User: The target is a Kazal-like domain-containing protein from Danaus.

Target sequence: MRPERSTEAKINFREGKTSTSEEPVKNCVCSKVYDPVCGSNDKSYYNICQLQCENKPGTVHVLHQGNCIPF

Starting binder: QSVFEYMVYKQKIFYEYIKDEFIKLYKKGISIKELEKIFLKEKKKFMSLIRKIKKENNIDDENIYNTFVRDFDYFFSLLKILLKKLN

Predicted structure:
């Protein structure tokens, strides 16, 4: 069925688990102060608050202040 | 957000360019001291780009400028270490 259209297309029992992709919830409320850090996952973040918000506690740490360097 | 992502992208391109070019120059015998002079010129050019982007997008955050300067100084300190390991 359709809701078919909304149910079926969006909610496959395996792939359509939206909660999996969005865990934890990414409702970051961070200052707009630009103070970038390079995470241990080789990703640059706008500031440490963004790094902490986008990652589970203990999974990504700050490698250094500043954006990531390609070497 | 997209403006900052653009600036970060441009910074990444700049870093890769400087790294590759400075490795070549160092292998040709250009001293670290001379490379530092070249880097300061290239940094000045890049900071002019940052100022232009800030102006075009009405960004009034002075912290951005100081943050890029600090990042470039750190980058060059690491690049010097990398170059010295080539000997």
């Amino acid at each position: 069925m359709r809701p078919e259209r909304s149910t079926e297309a969006k909610i496959n029992f395996r792939e359509g688990k939206t909660s999996t992709s969005e865990e934890p919830v990414k409702n970051c409320v961070c200052s707009k102060v630009y103070d970038p850090v390079c995470g241990s996952n080789d990703k640059s973040y706008y500031n440490i608050c963004q790094l902490q918000c986008e990652n589970k506690p203990g999974t990504v740490h700050v490698l250094h202040q500043g954006n990531c360097i390609p070497f | 957000q997209s403006v900052f992502e653009y600036m970060v992208y441009k910074q990444k391109i700049f870093y890769e360019y400087i790294k590759d070019e400075f490795i070549k120059l160092y292998k040709k015998g250009i001293s670290i001291k001379e490379l530092e002079k070249i880097f300061l010129k290239e940094k000045k050019k890049f900071m002019s780009l940052i100022r232009k982007i800030k102006k075009e997008n009405n960004i009034d955050d002075e912290n951005i400028y100081n943050t890029f300067v600090r990042d470039f100084d750190y980058f060059f300190s690491l690049l010097k270490i990398l170059l010295k390991k080539l000997n």

Expert: All structures and binding outcomes here are computed predictions, not measurements.

User: Binder K10, in helix 1, has no steady contact with the target. What would you expect K10->E to do to binding strength, if anything?

Expert: Probably nothing. E10 makes no steady contact either, which likely explains why reversing the charge is tolerated. The starting design remains the reference, the best so far.

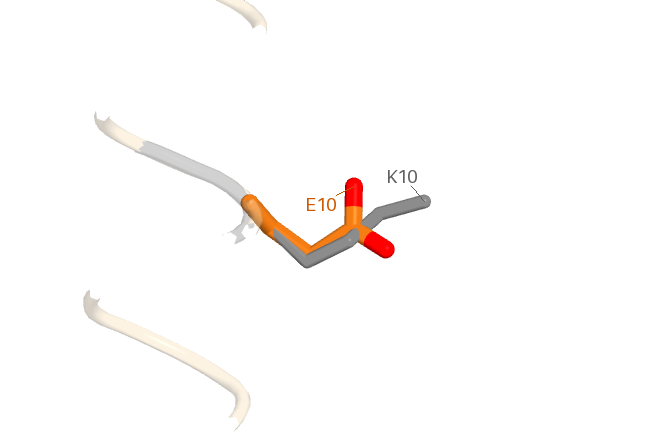
K10->E, with the old side chain gray and the new one orange; target residues, blue in these close-ups, are too distant to appear here. In every panel, a dashed line is a polar contact in that particular model; the discussion ignores those that don't recur across predictions.

User: Binder D71, in helix 3, rests against target G66 and hydrogen-bonds to the backbone of target N67. Would binding suffer with D71->M?

Expert: Yes, it is predicted to suffer, and the variant has no reliable placement on the target. Methionine cannot replace that hydrogen bond, which may be an important anchor in this design.

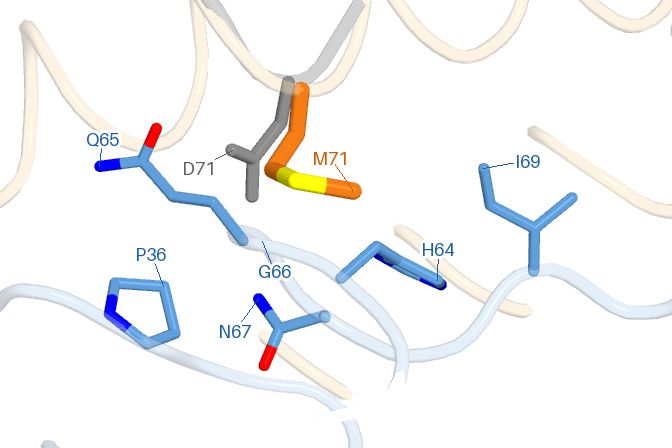
D71->M beside target P36, H64, Q65, G66, N67 and I69.

User: Should I prioritize D71->S, which puts a small polar residue at that same contact with target G66 and N67?

Expert: No, predicted binding falls, and the binding mode is again uncertain. Serine can form hydrogen bonds, but may be too short to reproduce the one aspartate makes. D71 stays.

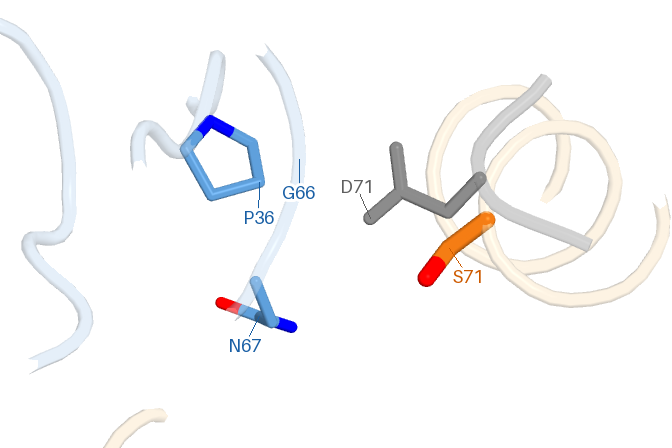
D71->S with target P36, G66 and N67.

User: Binder R70, in helix 3, forms a salt bridge with target D35 and lies against target Q65. Does R70->V reduce affinity?

Expert: Yes, predicted affinity decreases, with no trustworthy pose. Valine has neither the charge nor the reach of arginine, so losing the salt bridge is a plausible cause. The reference keeps R70.

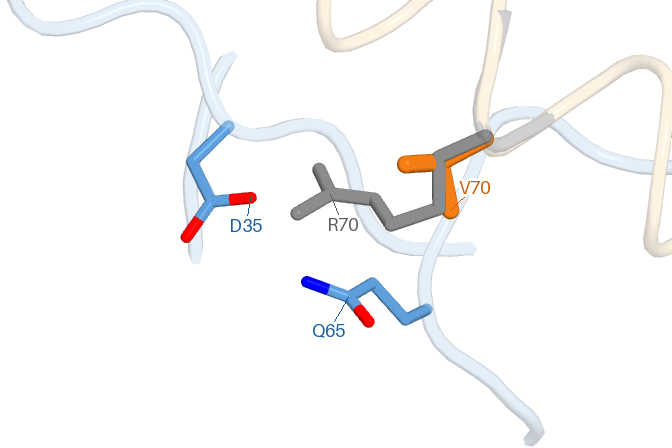
R70->V near target D35 and Q65.

User: Binder L78, further along helix 3, contacts target F71. Does the L78->W variant outperform the reference?

Expert: No, it is predicted to underperform and cannot be placed with confidence. Tryptophan is also hydrophobic, but its large, rigid ring may not fit where binder F75, L79 and L82 already surround target F71. L78 stays.

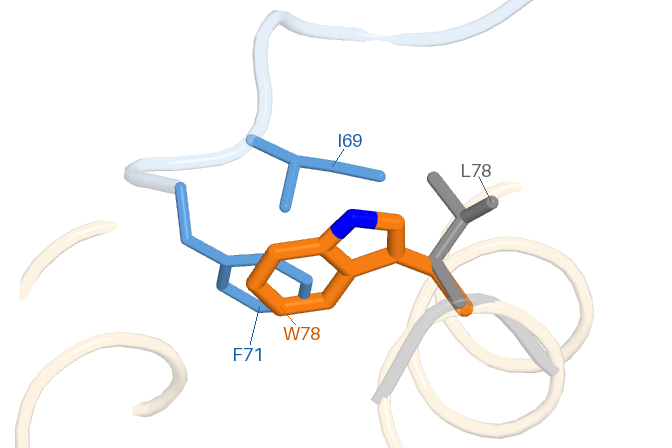
L78->W beside target I69 and F71.

User: Binder Q11, in helix 1, hydrogen-bonds to target N67. Does Q11->E show enhanced affinity?

Expert: No, computed affinity is comparable. E11 still hydrogen-bonds to target N67, while the pose shifts and binder K12 comes against target P70. Glutamate has the length of glutamine and can also accept a hydrogen bond, which probably makes it an adequate substitute. The reference is unchanged.

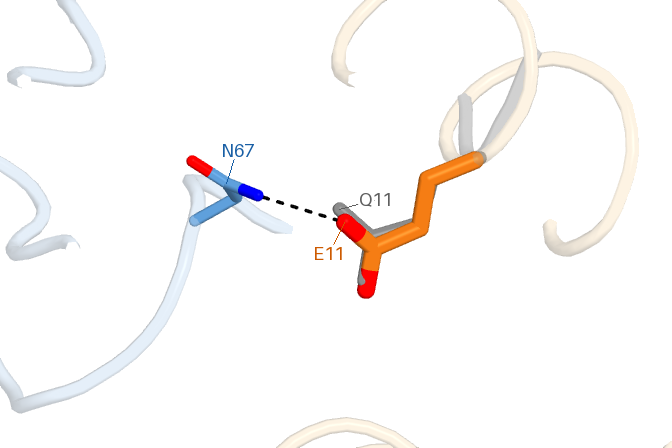
Q11->E with target N67.

User: Binder D61, in a loop, only grazes target K32 and Y34, while binder F75, in helix 3, sits against target I69 and F71. What would you expect from D61->T + F75->L?

Expert: Probably weaker binding, with no dependable pose. Leucine may cover the hydrophobic patch less well than phenylalanine, but this round cannot separate the two mutations. Neither is kept.

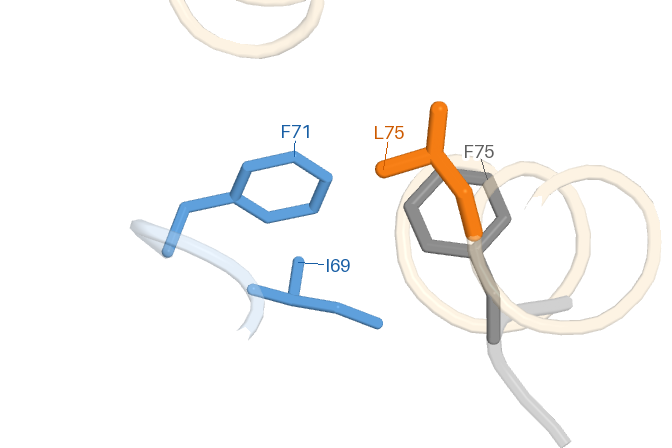
F75->L, one mutation of the pair, with target I69 and F71.

User: Would binding suffer if F75->V alone changed that contact with target I69 and F71?

Expert: Yes, it is predicted to suffer, and the placement is uncertain. This time the loss belongs to binder position 75. A short, branched valine probably cannot span both target side chains as the aromatic ring does, so F75 stays.

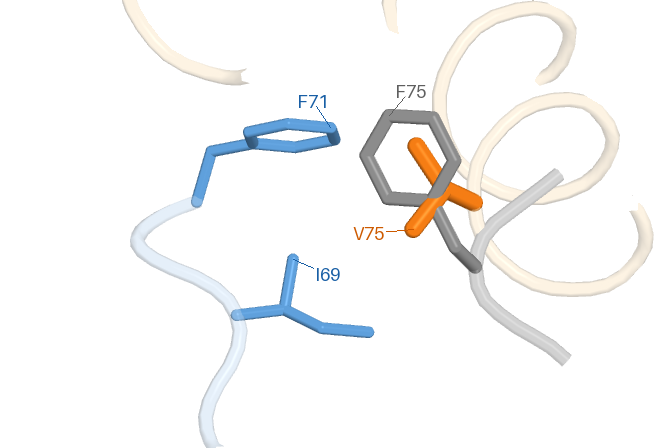
F75->V with target I69 and F71.

User: Binder F68, in helix 3, leans on target Y34. Should I prioritize F68->Y?

Expert: Yes, predicted binding rises. Y68 keeps the ring contact and adds a hydrogen bond to target Y34, and binder D61 gains one to that residue's backbone. In exchange, binder K19 and N63 lose their hydrogen bonds to the backbones of target P70 and Y34, respectively, and binder D71 eases away from target G66.

Tyrosine likely suits this spot because it adds a polar partner without giving up aromatic packing. This variant becomes the reference.

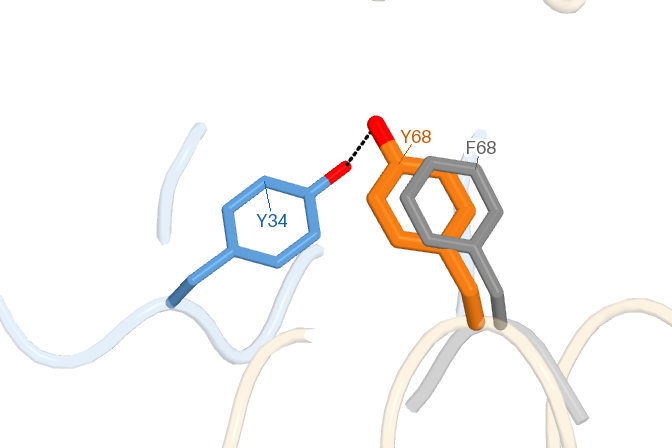
F68->Y with target Y34.

User: In this reference, binder V8 in helix 1 touches target S44. Does V8->A reduce affinity?

Expert: Yes, modelled affinity decreases. A8 only brushes target Y34 and N67. Binder F4 also loses contact with target S44 and Y45, and binder D61 loses its hydrogen bond to the target Y34 backbone. Valine's bulk seems to help seat this end of the helix, so it stays.

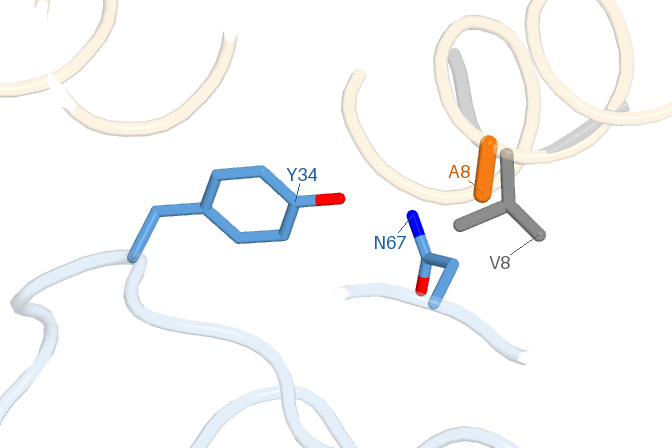
V8->A near target Y34 and N67.

User: Binder Q11 now both rests on and hydrogen-bonds to target N67, and binder F75 still meets target I69 and F71. Does Q11->L + F75->I outperform the reference?

Expert: No, it is predicted to underperform by a wide margin, with no reliable pose. Leucine cannot make the hydrogen bond, and isoleucine lacks the broad aromatic face. Either or both could be responsible, and neither is carried forward.

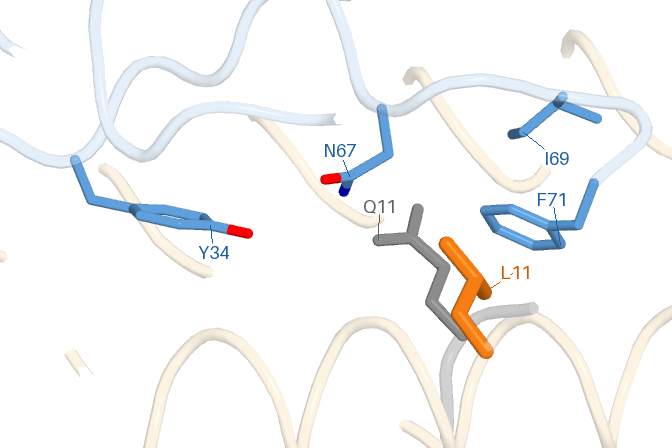
Q11->L, one mutation of the pair, with target Y34, N67, I69 and F71.

User: With Y68 in place, binder D71 has only glancing contact with target P36, G66 and N67. Does D71->M on this background show enhanced affinity?

Expert: Yes, predicted affinity is enhanced. M71 settles against all of those target residues, although binder R70 loses contact with target Q65. This variant becomes the reference.

The same mutation hurt the starting design, where aspartate hydrogen-bonded to the target N67 backbone. With that bond already gone, there is probably little to lose, and a flexible, nonpolar side chain can fill the space. A mutation's value can depend on its neighbors.

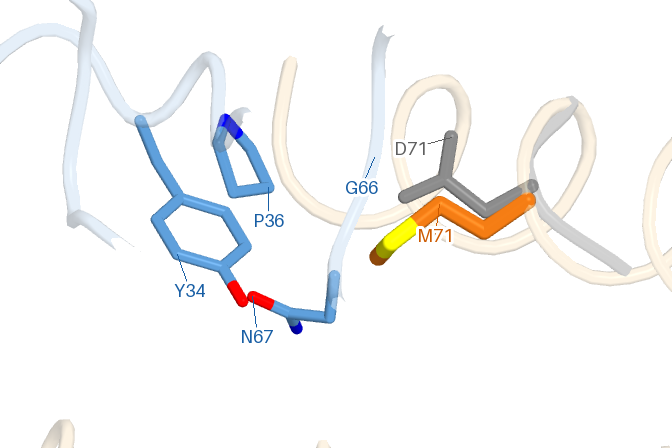
D71->M with target Y34, P36, G66 and N67.

User: Binder D61 hydrogen-bonds from its loop to the backbone of target Y34. What would you expect D61->T alone to do?

Expert: Probably weaken binding greatly, leaving no credible pose. Threonine has a hydroxyl, but it is uncharged and branches close to the backbone, so it may be unable to make aspartate's hydrogen bond. D61 stays.

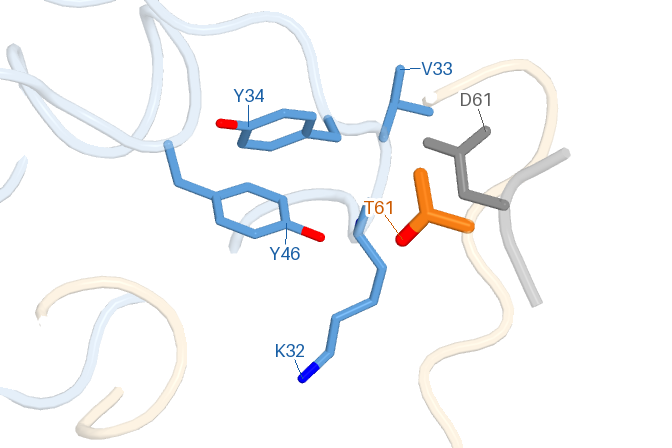
D61->T near target K32, V33, Y34 and Y46.

User: Binder E16, in helix 1, lies against target P70. Would binding suffer with E16->Q?

Expert: No, it is predicted to hold steady. The pose shifts, but Q16 still touches target P70, suggesting that this contact does not need a negative charge. The reference is unchanged.

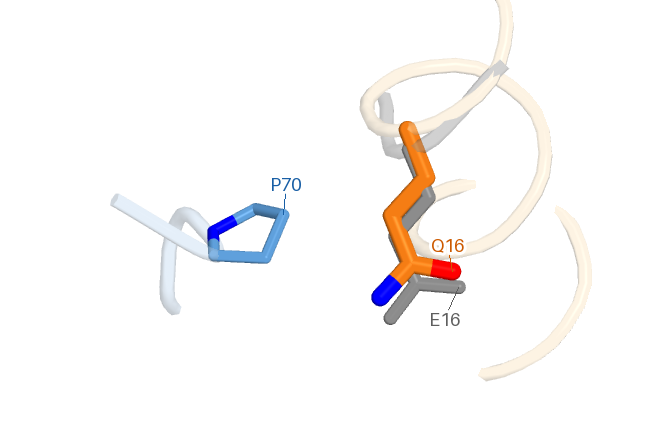
E16->Q with target P70.

User: Its neighbor, binder Y17, has no steady target contact. Should I prioritize Y17->W?

Expert: There is no particular reason to, as predicted binding is about the same. The pose shifts, yet W17 finds no lasting partner, so the larger ring apparently has nothing to act on. Y17 is retained.

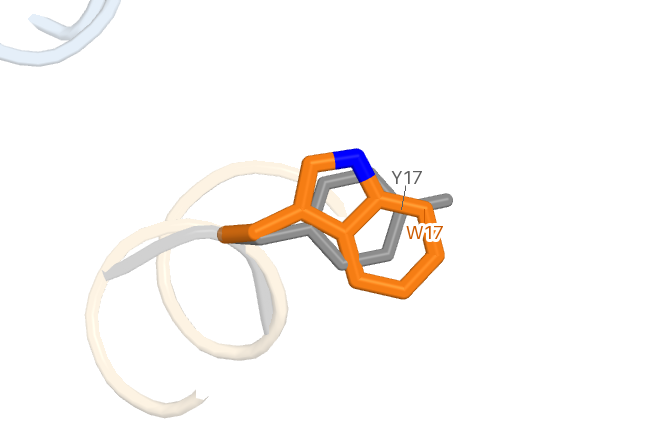
Y17->W, with no target residue close enough to be drawn.

User: Does Y17->E, which puts a charge at that same non-contacting position, reduce affinity?

Expert: No, computed affinity seems steady, and E17 has no lasting contact either. Since both a large aromatic and an acid are tolerated, this position probably contributes little to binding. The reference stays as it is.

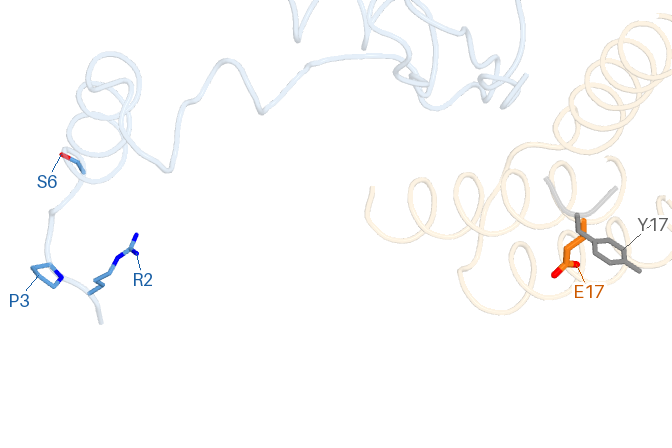
Y17->E with target R2, P3 and S6.

User: Does D61->F, replacing the binder aspartate that hydrogen-bonds to the target Y34 backbone, outperform the reference?

Expert: No, it is predicted to underperform. The pose shifts and F61 lies against target Y34 and Y46, but its side chain cannot form the hydrogen bond. Together with the threonine result, this suggests that aspartate's bond is worth more than added aromatic contact. D61 is kept.

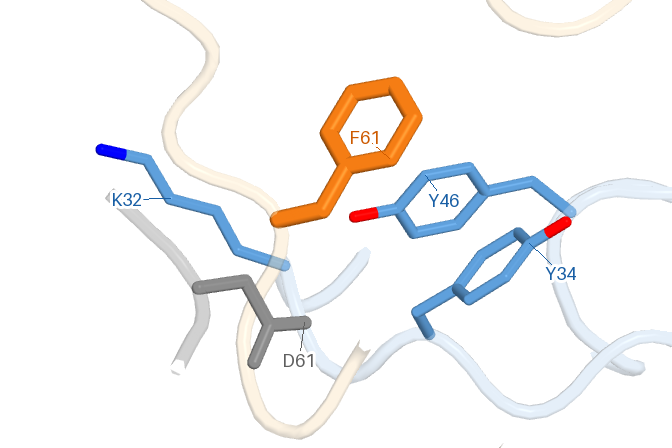
D61->F with target K32, Y34 and Y46.

User: Binder E16 touches target P70, while binder V69, in helix 3, has no steady target contact. Does E16->N + V69->D show enhanced affinity?

Expert: Yes, modelled affinity is enhanced. N16 still touches target P70 and D69 has no steady partner, so the contacts do not explain the gain. Neither mutation is tested alone, so neither can take the credit. Both are carried forward.

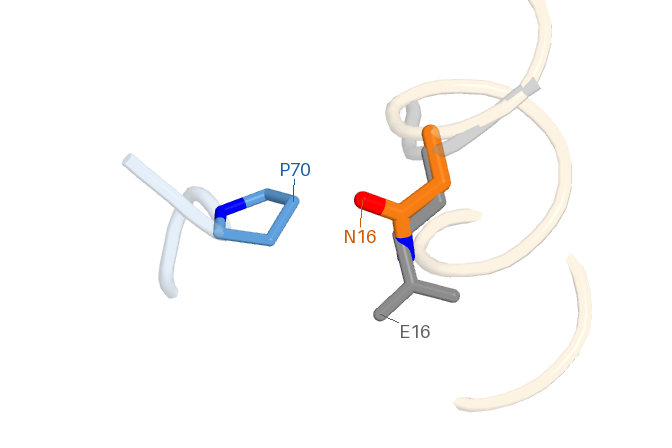
E16->N, one mutation of the pair, with target P70.

User: Which design is best overall?

Expert: That last variant, which carries E16->N + F68->Y + V69->D + D71->M. It is predicted to bind far better than the starting design, and its interface is modelled with confidence.

Final binder: QSVFEYMVYKQKIFYNYIKDEFIKLYKKGISIKELEKIFLKEKKKFMSLIRKIKKENNIDDENIYNTYDRMFDYFFSLLKILLKKLN

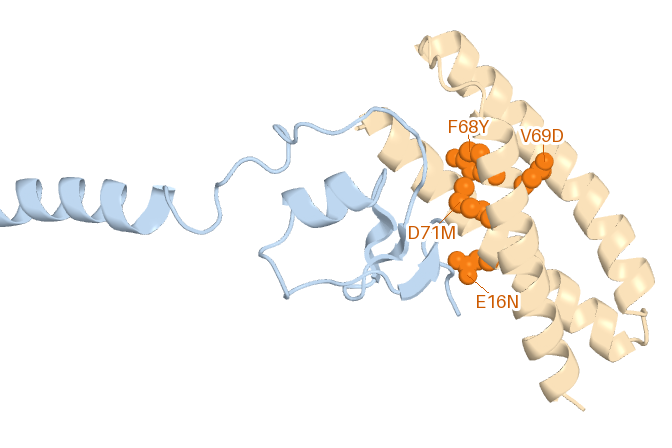
The final complex, with the target pale blue, the binder pale orange and the side chains that differ from the start as orange spheres.

User: What does this target want from a binder?

Expert: The predictions favor both packing and hydrogen bonding around target Y34. Binder F4, M7 and I64 supply nonpolar contact, Y68 adds a ring and a hydrogen bond, and D61 and T67 bond to its backbone. Tyrosine is preferred to phenylalanine at 68, and aspartate to threonine or phenylalanine at 61.

They also favor hydrophobic cover for target I69, P70 and F71, provided by binder Y15, Y74, F75, L78, L79 and L82. Keep the aromatic ring at 75, where every variant with a smaller side chain fares worse, and avoid tryptophan at 78.

Between these patches, they favor a hydrogen-bonding partner for target N67 at binder position 11, and valine over alanine at 8, beside target S44. Methionine at 71 suits target P36, G66 and N67, but helps only in the background containing Y68. Valine at binder position 70 hurts the starting design, although the R70 salt bridge is not among the final contacts. N16 and D69 are favored as a pair, while binder positions 10 and 17 appear tolerant and offer no predicted gain from the substitutions tried.